The surface this binder covers is the edge of a β-strand, with the adjoining loop and a nearby helix, on a Halobacterial output domain-containing protein from Halobacteria. The binder is a nanobody, and residues are numbered sequentially along each chain, with no antibody numbering scheme. All structures and binding effects here are computed, not measured, and may be mistaken.

Target sequence: MTDSRDDEIVHRELDTDREEPAITIVEVVADLKGTPAEELPPAYDCINGMLLNLYSNPPKPGAQMTVEFTYSDYRITVEQSGAAEFVHVT

Starting nanobody: DVQLVESGGGLVQPGGSLRLSCAASGDISRVYAYGWYRQAPGKQRELVATIYRDGTTEYADSVKGRFTISRDNAKNTVYLQMNSLRPEDTAVYYCNARQRATPGIKLHYWGQGTLVTVSS

The two are predicted to dock like this:
Amino acid sequence: MTDSRDDEIVHRELDTDREEPAITIVEVVADLKGTPAEELPPAYDCINGMLLNLYSNPPKPGAQMTVEFTYSDYRITVEQSGAAEFVHVT
Amino acid sequence: DVQLVESGGGLVQPGGSLRLSCAASGDISRVYAYGWYRQAPGKQRELVATIYRDGTTEYADSVKGRFTISRDNAKNTVYLQMNSLRPEDTAVYYCNARQRATPGIKLHYWGQGTLVTVSS
């Protein structure tokens, strides 16, 4: 039994080639909650646009970029590579 | 885009001091906060200090009273003064710049990091 909120950081590798990358966010959160995806709120168009922009910009030496937002009780951080962290927030 | 270049890391004895620098360039007019983070081997990256555009500062409990974040707007440079260093401060230190993309979405920019080793 672990007793730490930090043990609840969930790491996922997201598919950076999806035409609608916000769908991957909904799918992962649905899995984490044990809830069908259609019962979750819709992902906002701005999330989709931000992820498309993020994935289209390859990382540069001395210039790495990540996007952070909250969706359906999770704080989500996504790197240009598609590496992501999901943290439940209250 | 924002580019961040850290410098000033090195080897120092316990109780010593170091000053880290972070030179910022690019689209920095939209940066609302700068931060220093650190990552020790095998650990997650953690926030150490933040300085906001209005000069407000915040610190992790583990460094309060020992570390000071500051900025020089003329040089577009952010500093971390680290005093009374301990072996547990050993980490790669990363400069971070934060912009708001739209309400509810934050963009973070990171440098490549500078290594600080505190060892006798």

In the starting model, the nanobody's CDR3 loop and the framework just after it run alongside the target's strand. Binder residues Lys106, His108 and Trp110 form backbone hydrogen bonds with target residues Glu68, Thr66 and Gln64, respectively. Each mutant carries one replacement and is compared with the reference, the best design up to that point.

True or false: Gly104 to Asp, in CDR3, is predicted to cost the binder some of its binding.

Result: False; it gains predicted binding. Both glycine and aspartate only graze the target's Glu68, Phe69 and Thr70, so direct contact does not explain the gain. A salt bridge appears between the binder's Lys106 and the target's Glu68, and aspartate may steady the loop or suit the local charges. This mutant becomes the reference.

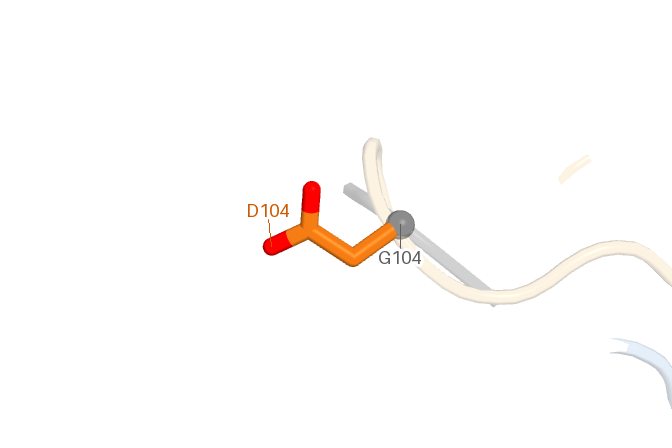
Gly104 to Asp, with no target residue near enough to draw; in close-ups the old side chain is gray, the new one orange and the target's residues blue. Each close-up shows one of several predicted models, with close polar atoms joined by dashes; a bond that most other predictions lack is treated as absent in the text.

Statement: Ile105 to Thr, in CDR3, would impair predicted recognition of the target. True?

Result: True, and severely. Isoleucine rests against Cys46, Ile47 and Met50, a hydrophobic patch on the target's helix. With threonine, the binder cannot be placed reliably. Threonine keeps the branched shape but is smaller and carries a hydroxyl, which probably suits this oily patch poorly.

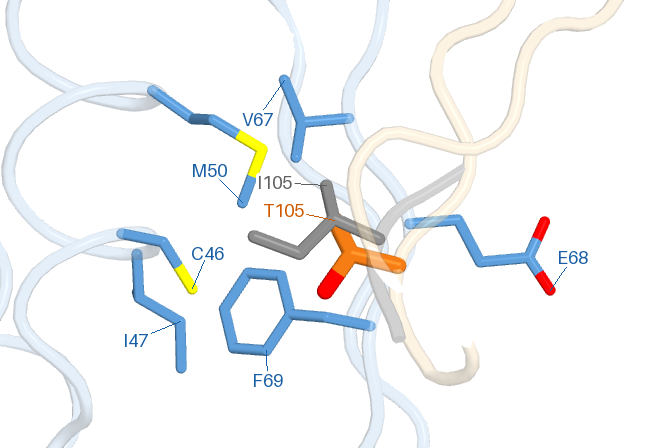
Ile105 to Thr, with the target's Cys46, Ile47, Met50 and Phe69.

Is the His108 to Ile mutant, altered in CDR3, predicted to bind more tightly than the reference?

Result: No; modelled binding is weaker. The backbone bond to the target's Thr66 survives, but histidine's hydrogen bond and packing with the target's Glu68 are gone. Isoleucine has no polar group to offer that carboxylate. New contacts from the binder's Gln3 to the target's Lys60, and from its Ile105 to the target's Phe69, evidently do not compensate.

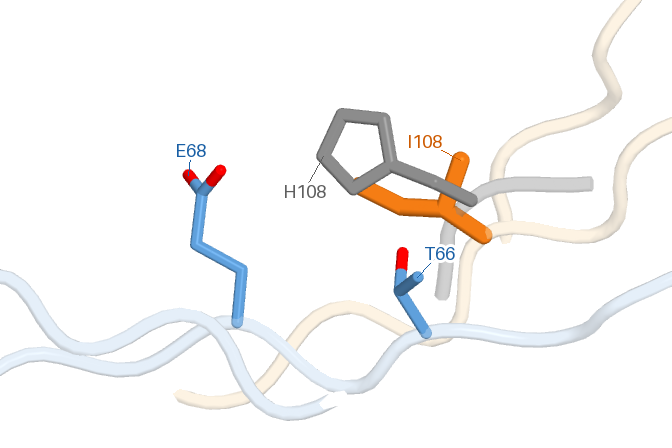
His108 to Ile, with the target's Thr66 and Glu68.

With Asp104 changed to Glu, would the binder be expected to hold the target more firmly?

Result: No, about as firmly as before. The longer side chain keeps the negative charge and still only skims the target's Glu68 and Phe69. The length of the acid seems to matter little at this peripheral position, and Asp104 stays.

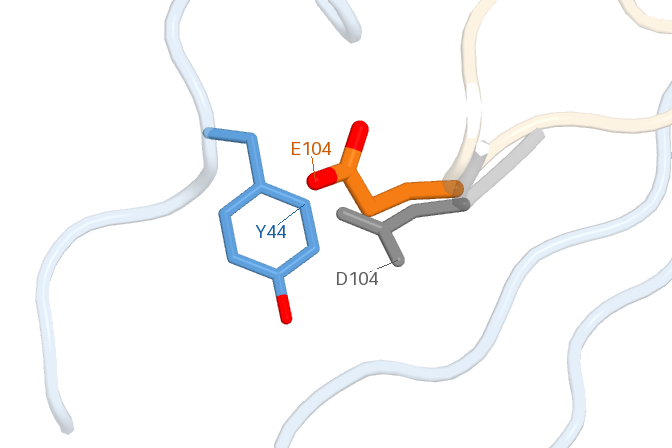
Asp104 to Glu, with the target's Tyr44.

Would swapping the reference for the Ile105 to Gln mutant improve predicted binding?

Result: No, it is a major setback. The model finds no dependable arrangement for the complex. Glutamine is long enough to reach the target's Cys46, Ile47 and Met50, but its amide would probably find few hydrogen-bond partners there to replace water.

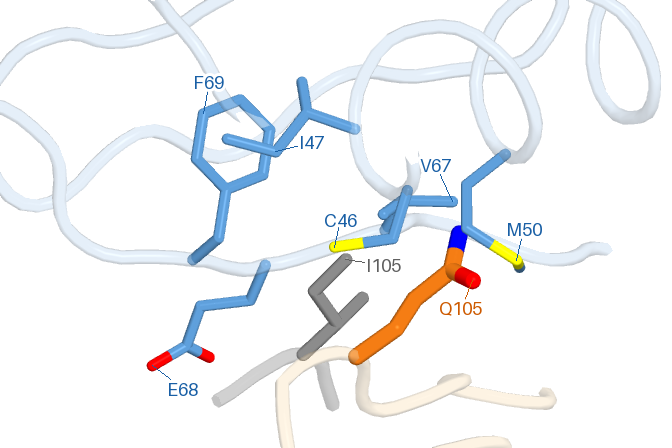
Ile105 to Gln, laid onto the earlier design's pose, with the target's Cys46, Ile47, Met50 and Phe69.

Is His108 to Val likely to harm binding in the model?

Result: Yes, likely harmful. Like isoleucine, valine keeps the backbone bond to the target's Thr66 and gives up histidine's contacts with Glu68. The binder's Trp110 also loses its hydrogen bond to Thr66. Both replacements are good strand formers, which suggests that histidine's polar contact is worth more here than strand preference.

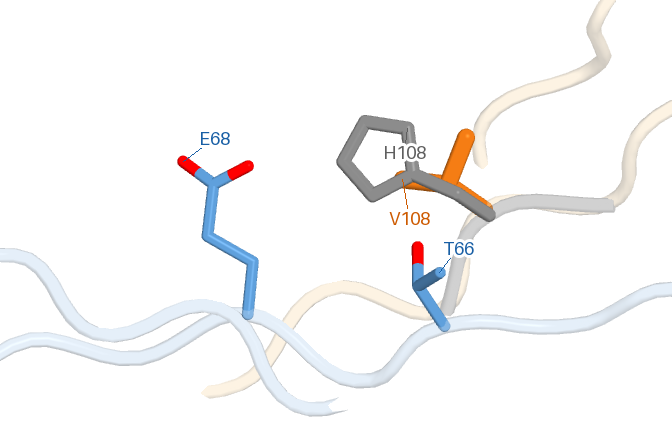
His108 to Val, with the target's Thr66 and Glu68.

True or false: Lys106 to Ile, in CDR3, would cost the binder some predicted binding.

Result: False; computed binding improves. The salt bridge to the target's Glu68 disappears, while the backbone bond and packing against that residue remain. An exposed salt bridge is often worth little, and a compact, branched aliphatic side chain may hold this stretch in a better shape for strand pairing. Ile106 joins Asp104 in the reference.

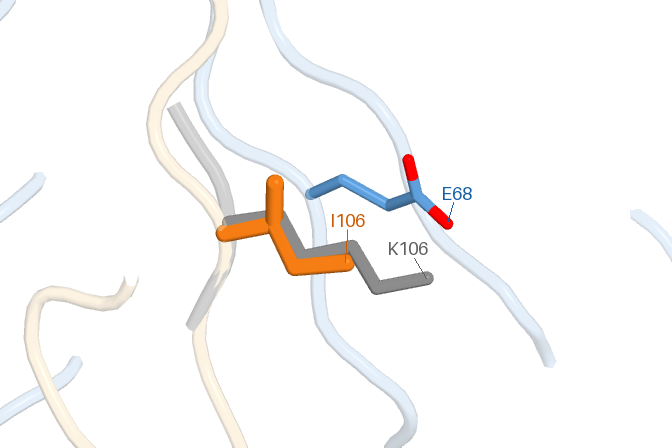
Lys106 to Ile, with the target's Glu68.

Statement: Tyr52 to Asp, in CDR2, would impair modelled recognition of the target. True?

Result: Not true; predicted recognition stays steady. Neither residue makes lasting contact with the target, which is probably why so drastic a change in size and charge passes unnoticed. The reference keeps Tyr52.

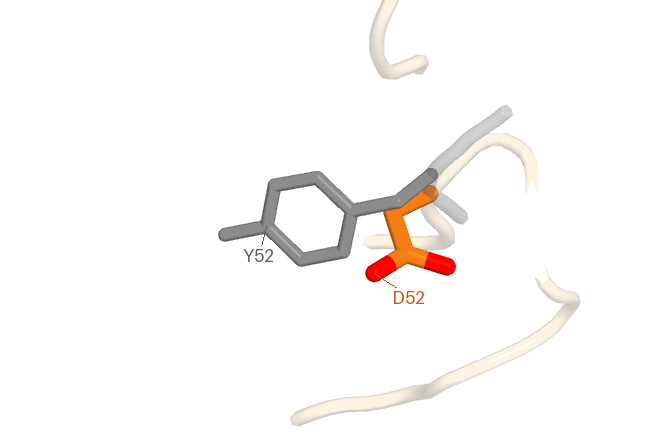
Tyr52 to Asp, with no target residue near enough to draw.

Does the Leu107 to Phe mutant, altered in CDR3, bind more tightly than the reference in the prediction?

Result: No; it is predicted to bind more weakly. Leucine lies against the target's Met50, and phenylalanine touches Val67 as well. However, the binder's Ile105 loses contact with the target's Cys46. The rigid ring may be too bulky for the space between helix and strand, unsettling its neighbour.

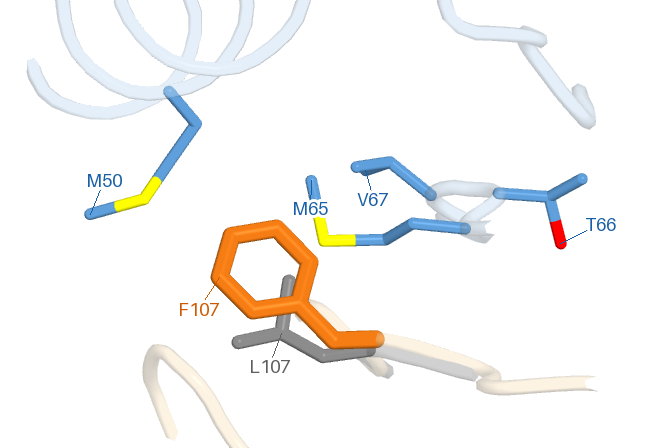
Leu107 to Phe, with the target's Met50, Met65 and Val67.

Given Tyr109 to Ile, at the end of CDR3, would the binder be expected to hold on more firmly?

Result: Yes, more firmly. Tyrosine leans on the target's Met65, whereas isoleucine sits against Ala63. The binder's Leu107 now reaches Met65, and its framework Gln44 meets the target's Ile9. A medium-sized aliphatic residue seems to let the surfaces settle together better. Ile109 is carried forward with Asp104 and Ile106.

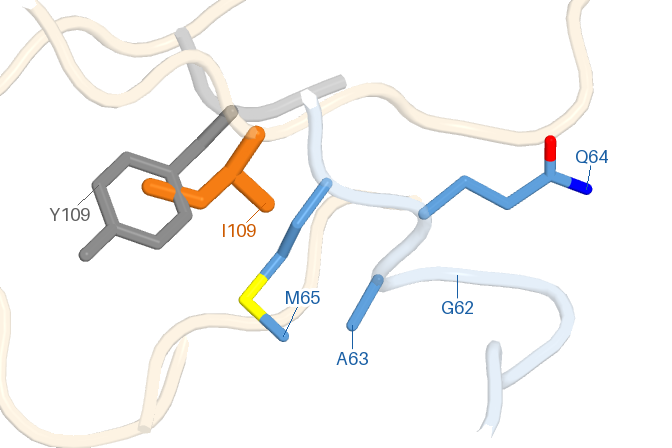
Tyr109 to Ile, with the target's Ala63, Gln64 and Met65.

Would exchanging the reference for the Ile109 to Ala mutant improve computed binding?

Result: No, it is a setback. The contact with the target's Ala63 is lost, and alanine merely brushes Gln64. A lone methyl group is probably too short to fill the space that isoleucine occupies.

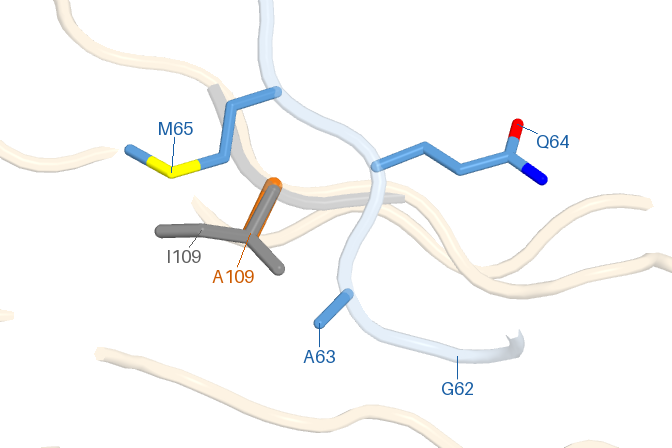
Ile109 to Ala, with the target's Ala63, Gln64 and Met65.

Is Ile106 to His expected to harm binding?

Result: Yes, it is predicted to be very harmful. The backbone bond to the target's Glu68 persists, so the contacts do not account for the drop. A flat, polar ring may support the local strand less well than isoleucine does.

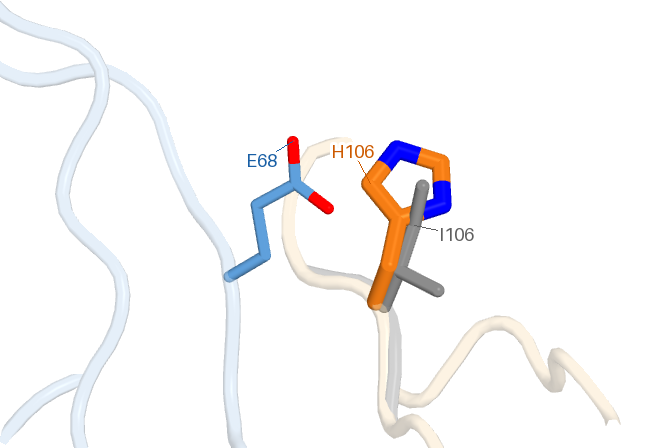
Ile106 to His, with the target's Glu68.

True or false: Asp104 to Arg would cost the binder some of its modelled binding.

Result: True, much of it is predicted to be lost. Aspartate hardly meets the target, while arginine reaches the target's Tyr44, and the binder's His108 gains packing against Glu68. Elsewhere, though, the binder's Leu4 loses a backbone bond to the target's Gly62, Ile105 leaves the target's Ile47, and Ile109 leaves Ala63. The long, positive side chain appears to shift the whole binder at the expense of better contacts.

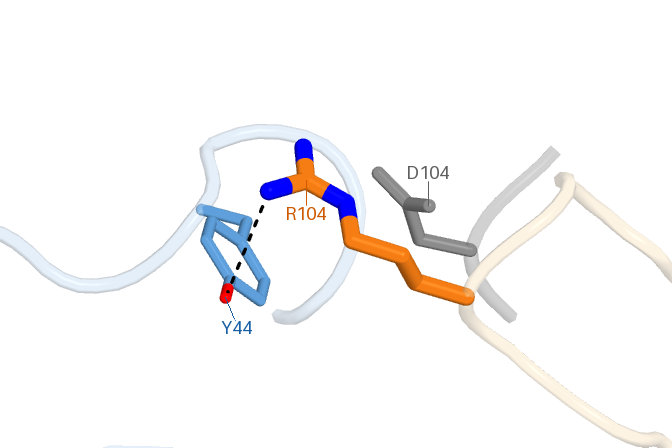
Asp104 to Arg, with the target's Tyr44.

Statement: Ile106 to Tyr would impair predicted recognition. True?

Result: True, and by a wide margin. The backbone bond to the target's Glu68 again holds, although the binder's Gln44 parts from the target's Ile9. That change hardly explains so large a loss. Taken with histidine, it suggests that rings fit poorly here.

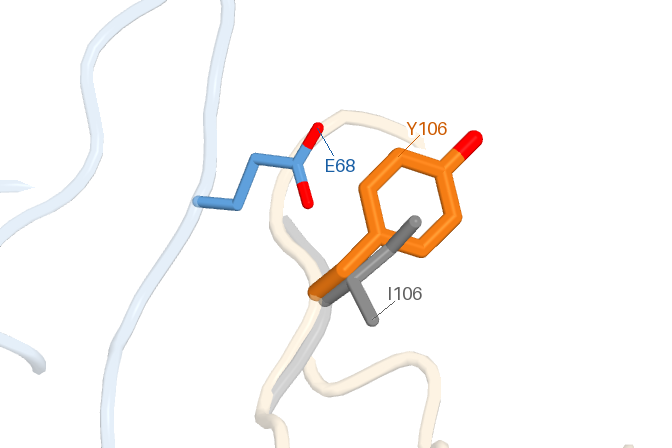
Ile106 to Tyr, with the target's Glu68.

Is the Leu107 to Ser mutant computed to bind more tightly than the reference?

Result: No; predicted binding is far weaker. Leucine's contact with the target's Met65 gives way to a faint touch on Thr66 and Val67. The binder's Ile109 and Trp110 take up contact with Met65, while its Gln44 loses the target's Ile9. Small, polar serine probably leaves a hydrophobic gap that its neighbours cannot properly fill.

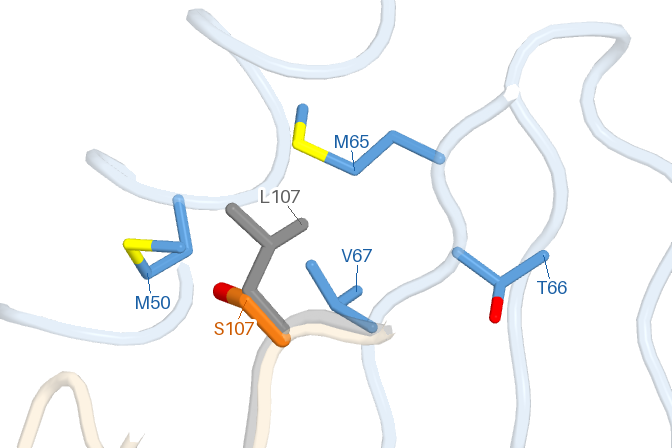
Leu107 to Ser, with the target's Met65, Thr66 and Val67.

With Ile105 changed to Phe, would the modelled binder grip the target more firmly?

Result: No, less firmly. Phenylalanine keeps the contacts with the target's Cys46, Ile47 and Met50 and adds Phe69, but the binder's distant Gln44 loses the target's Ile9. Its hydrophobicity likely explains why it fares better than the polar replacements, while its bulk may tilt the binder.

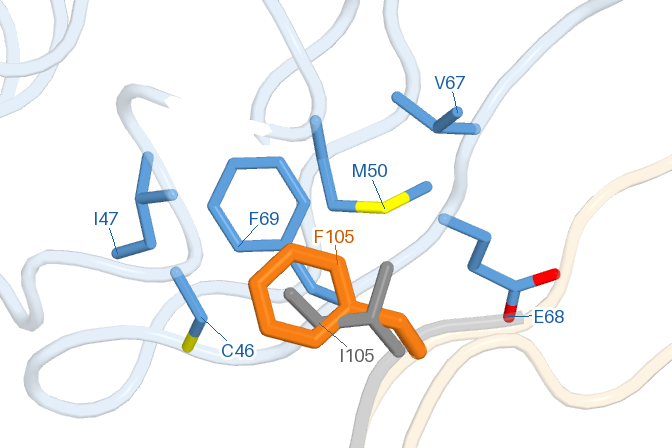
Ile105 to Phe, with the target's Cys46, Ile47, Met50 and Phe69.

Would moving from the reference to the Ile105 to Arg mutant improve predicted binding?

Result: No, it is a severe setback. As with threonine and glutamine, no trustworthy binding position emerges. Burying a charge against the target's Cys46, Ile47 and Met50, where isoleucine sits, would presumably be costly.

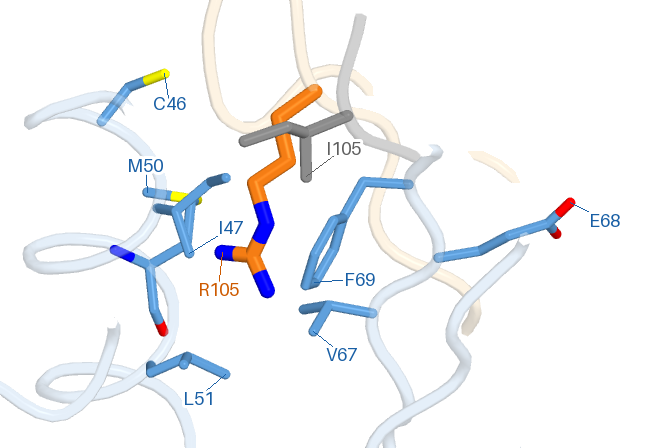
Ile105 to Arg, laid onto the earlier design's pose, with the target's Cys46, Ile47, Met50 and Leu51.

Is Leu107 to Ile likely to harm computed binding?

Result: No, likely neutral. The side chain trades the target's Met65 for Met50. The binder's Trp110 gains a backbone bond to the target's Ala63, while its Thr102 loses contact with Cys46. The two isomers share size and hydrophobicity, and the changes seem to cancel. Leu107 stays.

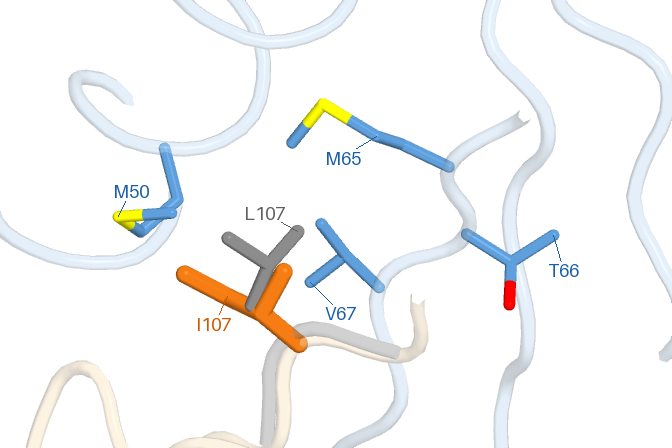
Leu107 to Ile, with the target's Met50, Met65 and Val67.

True or false: Ile109 to Trp is predicted to cost the binder some binding.

Result: True, modelled binding declines. Tryptophan lies against the target's Met65, as tyrosine does, instead of Ala63. The binder's Gln44 exchanges contact with the target's Ile9 for a hydrogen bond to His11, and the binder's Leu4 and Gln112 lose their hold on the target's Gly62 and Pro61, respectively. The large ring probably props the framework away from that loop.

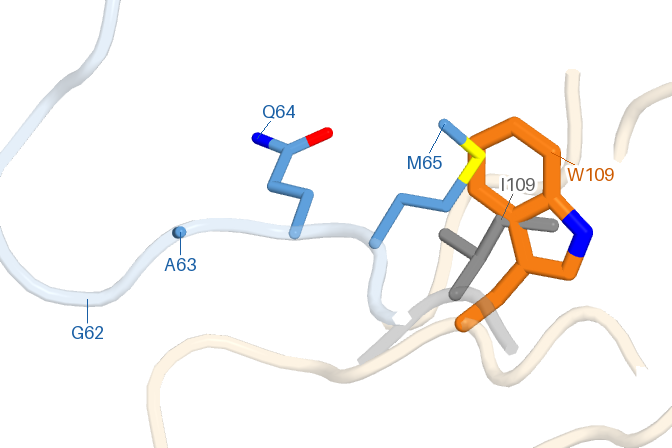
Ile109 to Trp, with the target's Gly62, Ala63 and Met65.

The best design overall combines Gly104 to Asp, Lys106 to Ile and Tyr109 to Ile. It is predicted to bind far better than the starting nanobody, and its interface is modelled with confidence.

Final nanobody: DVQLVESGGGLVQPGGSLRLSCAASGDISRVYAYGWYRQAPGKQRELVATIYRDGTTEYADSVKGRFTISRDNAKNTVYLQMNSLRPEDTAVYYCNARQRATPDIILHIWGQGTLVTVSS

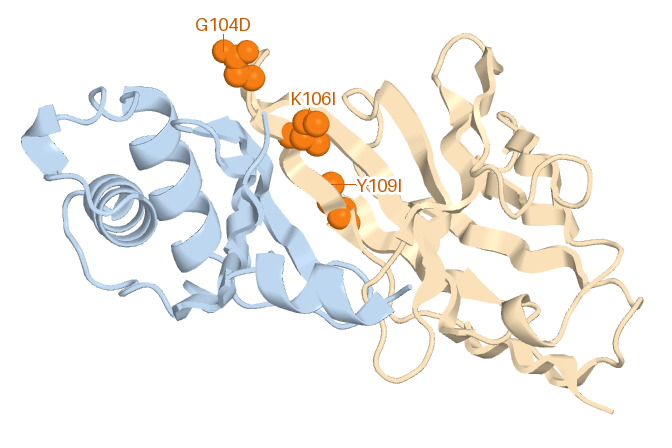
The whole final complex, with the target pale blue, the binder pale orange and the side chains that differ from the start as orange spheres.

What does this target want from a binder? The predictions favor a strand that pairs with the target's own, through backbone bonds from binder positions 106, 108 and 110 to Glu68, Thr66 and Gln64. Beside that pairing, they favor medium-sized aliphatic side chains: isoleucine at 105 against the target's Cys46, Ile47 and Met50, leucine or isoleucine at 107 near Met65 and Met50, and isoleucine at 109 against Ala63.

Elsewhere in CDR3, the predictions prefer isoleucine at 106, histidine at 108 for its hydrogen bond to the target's Glu68, and an acidic residue at 104. The better fit also tends to keep the binder's framework close to the target's Ile9, Pro61 and Gly62.

They disfavor polar or charged residues at 105, serine at 107, rings at 106 and arginine at 104 most strongly. Smaller predicted penalties come with aromatics at 105, 107 or 109, alanine at 109, and isoleucine or valine at 108. In these models, a larger side chain that touches more of the target often fits worse than a compact one that leaves its neighbours in place.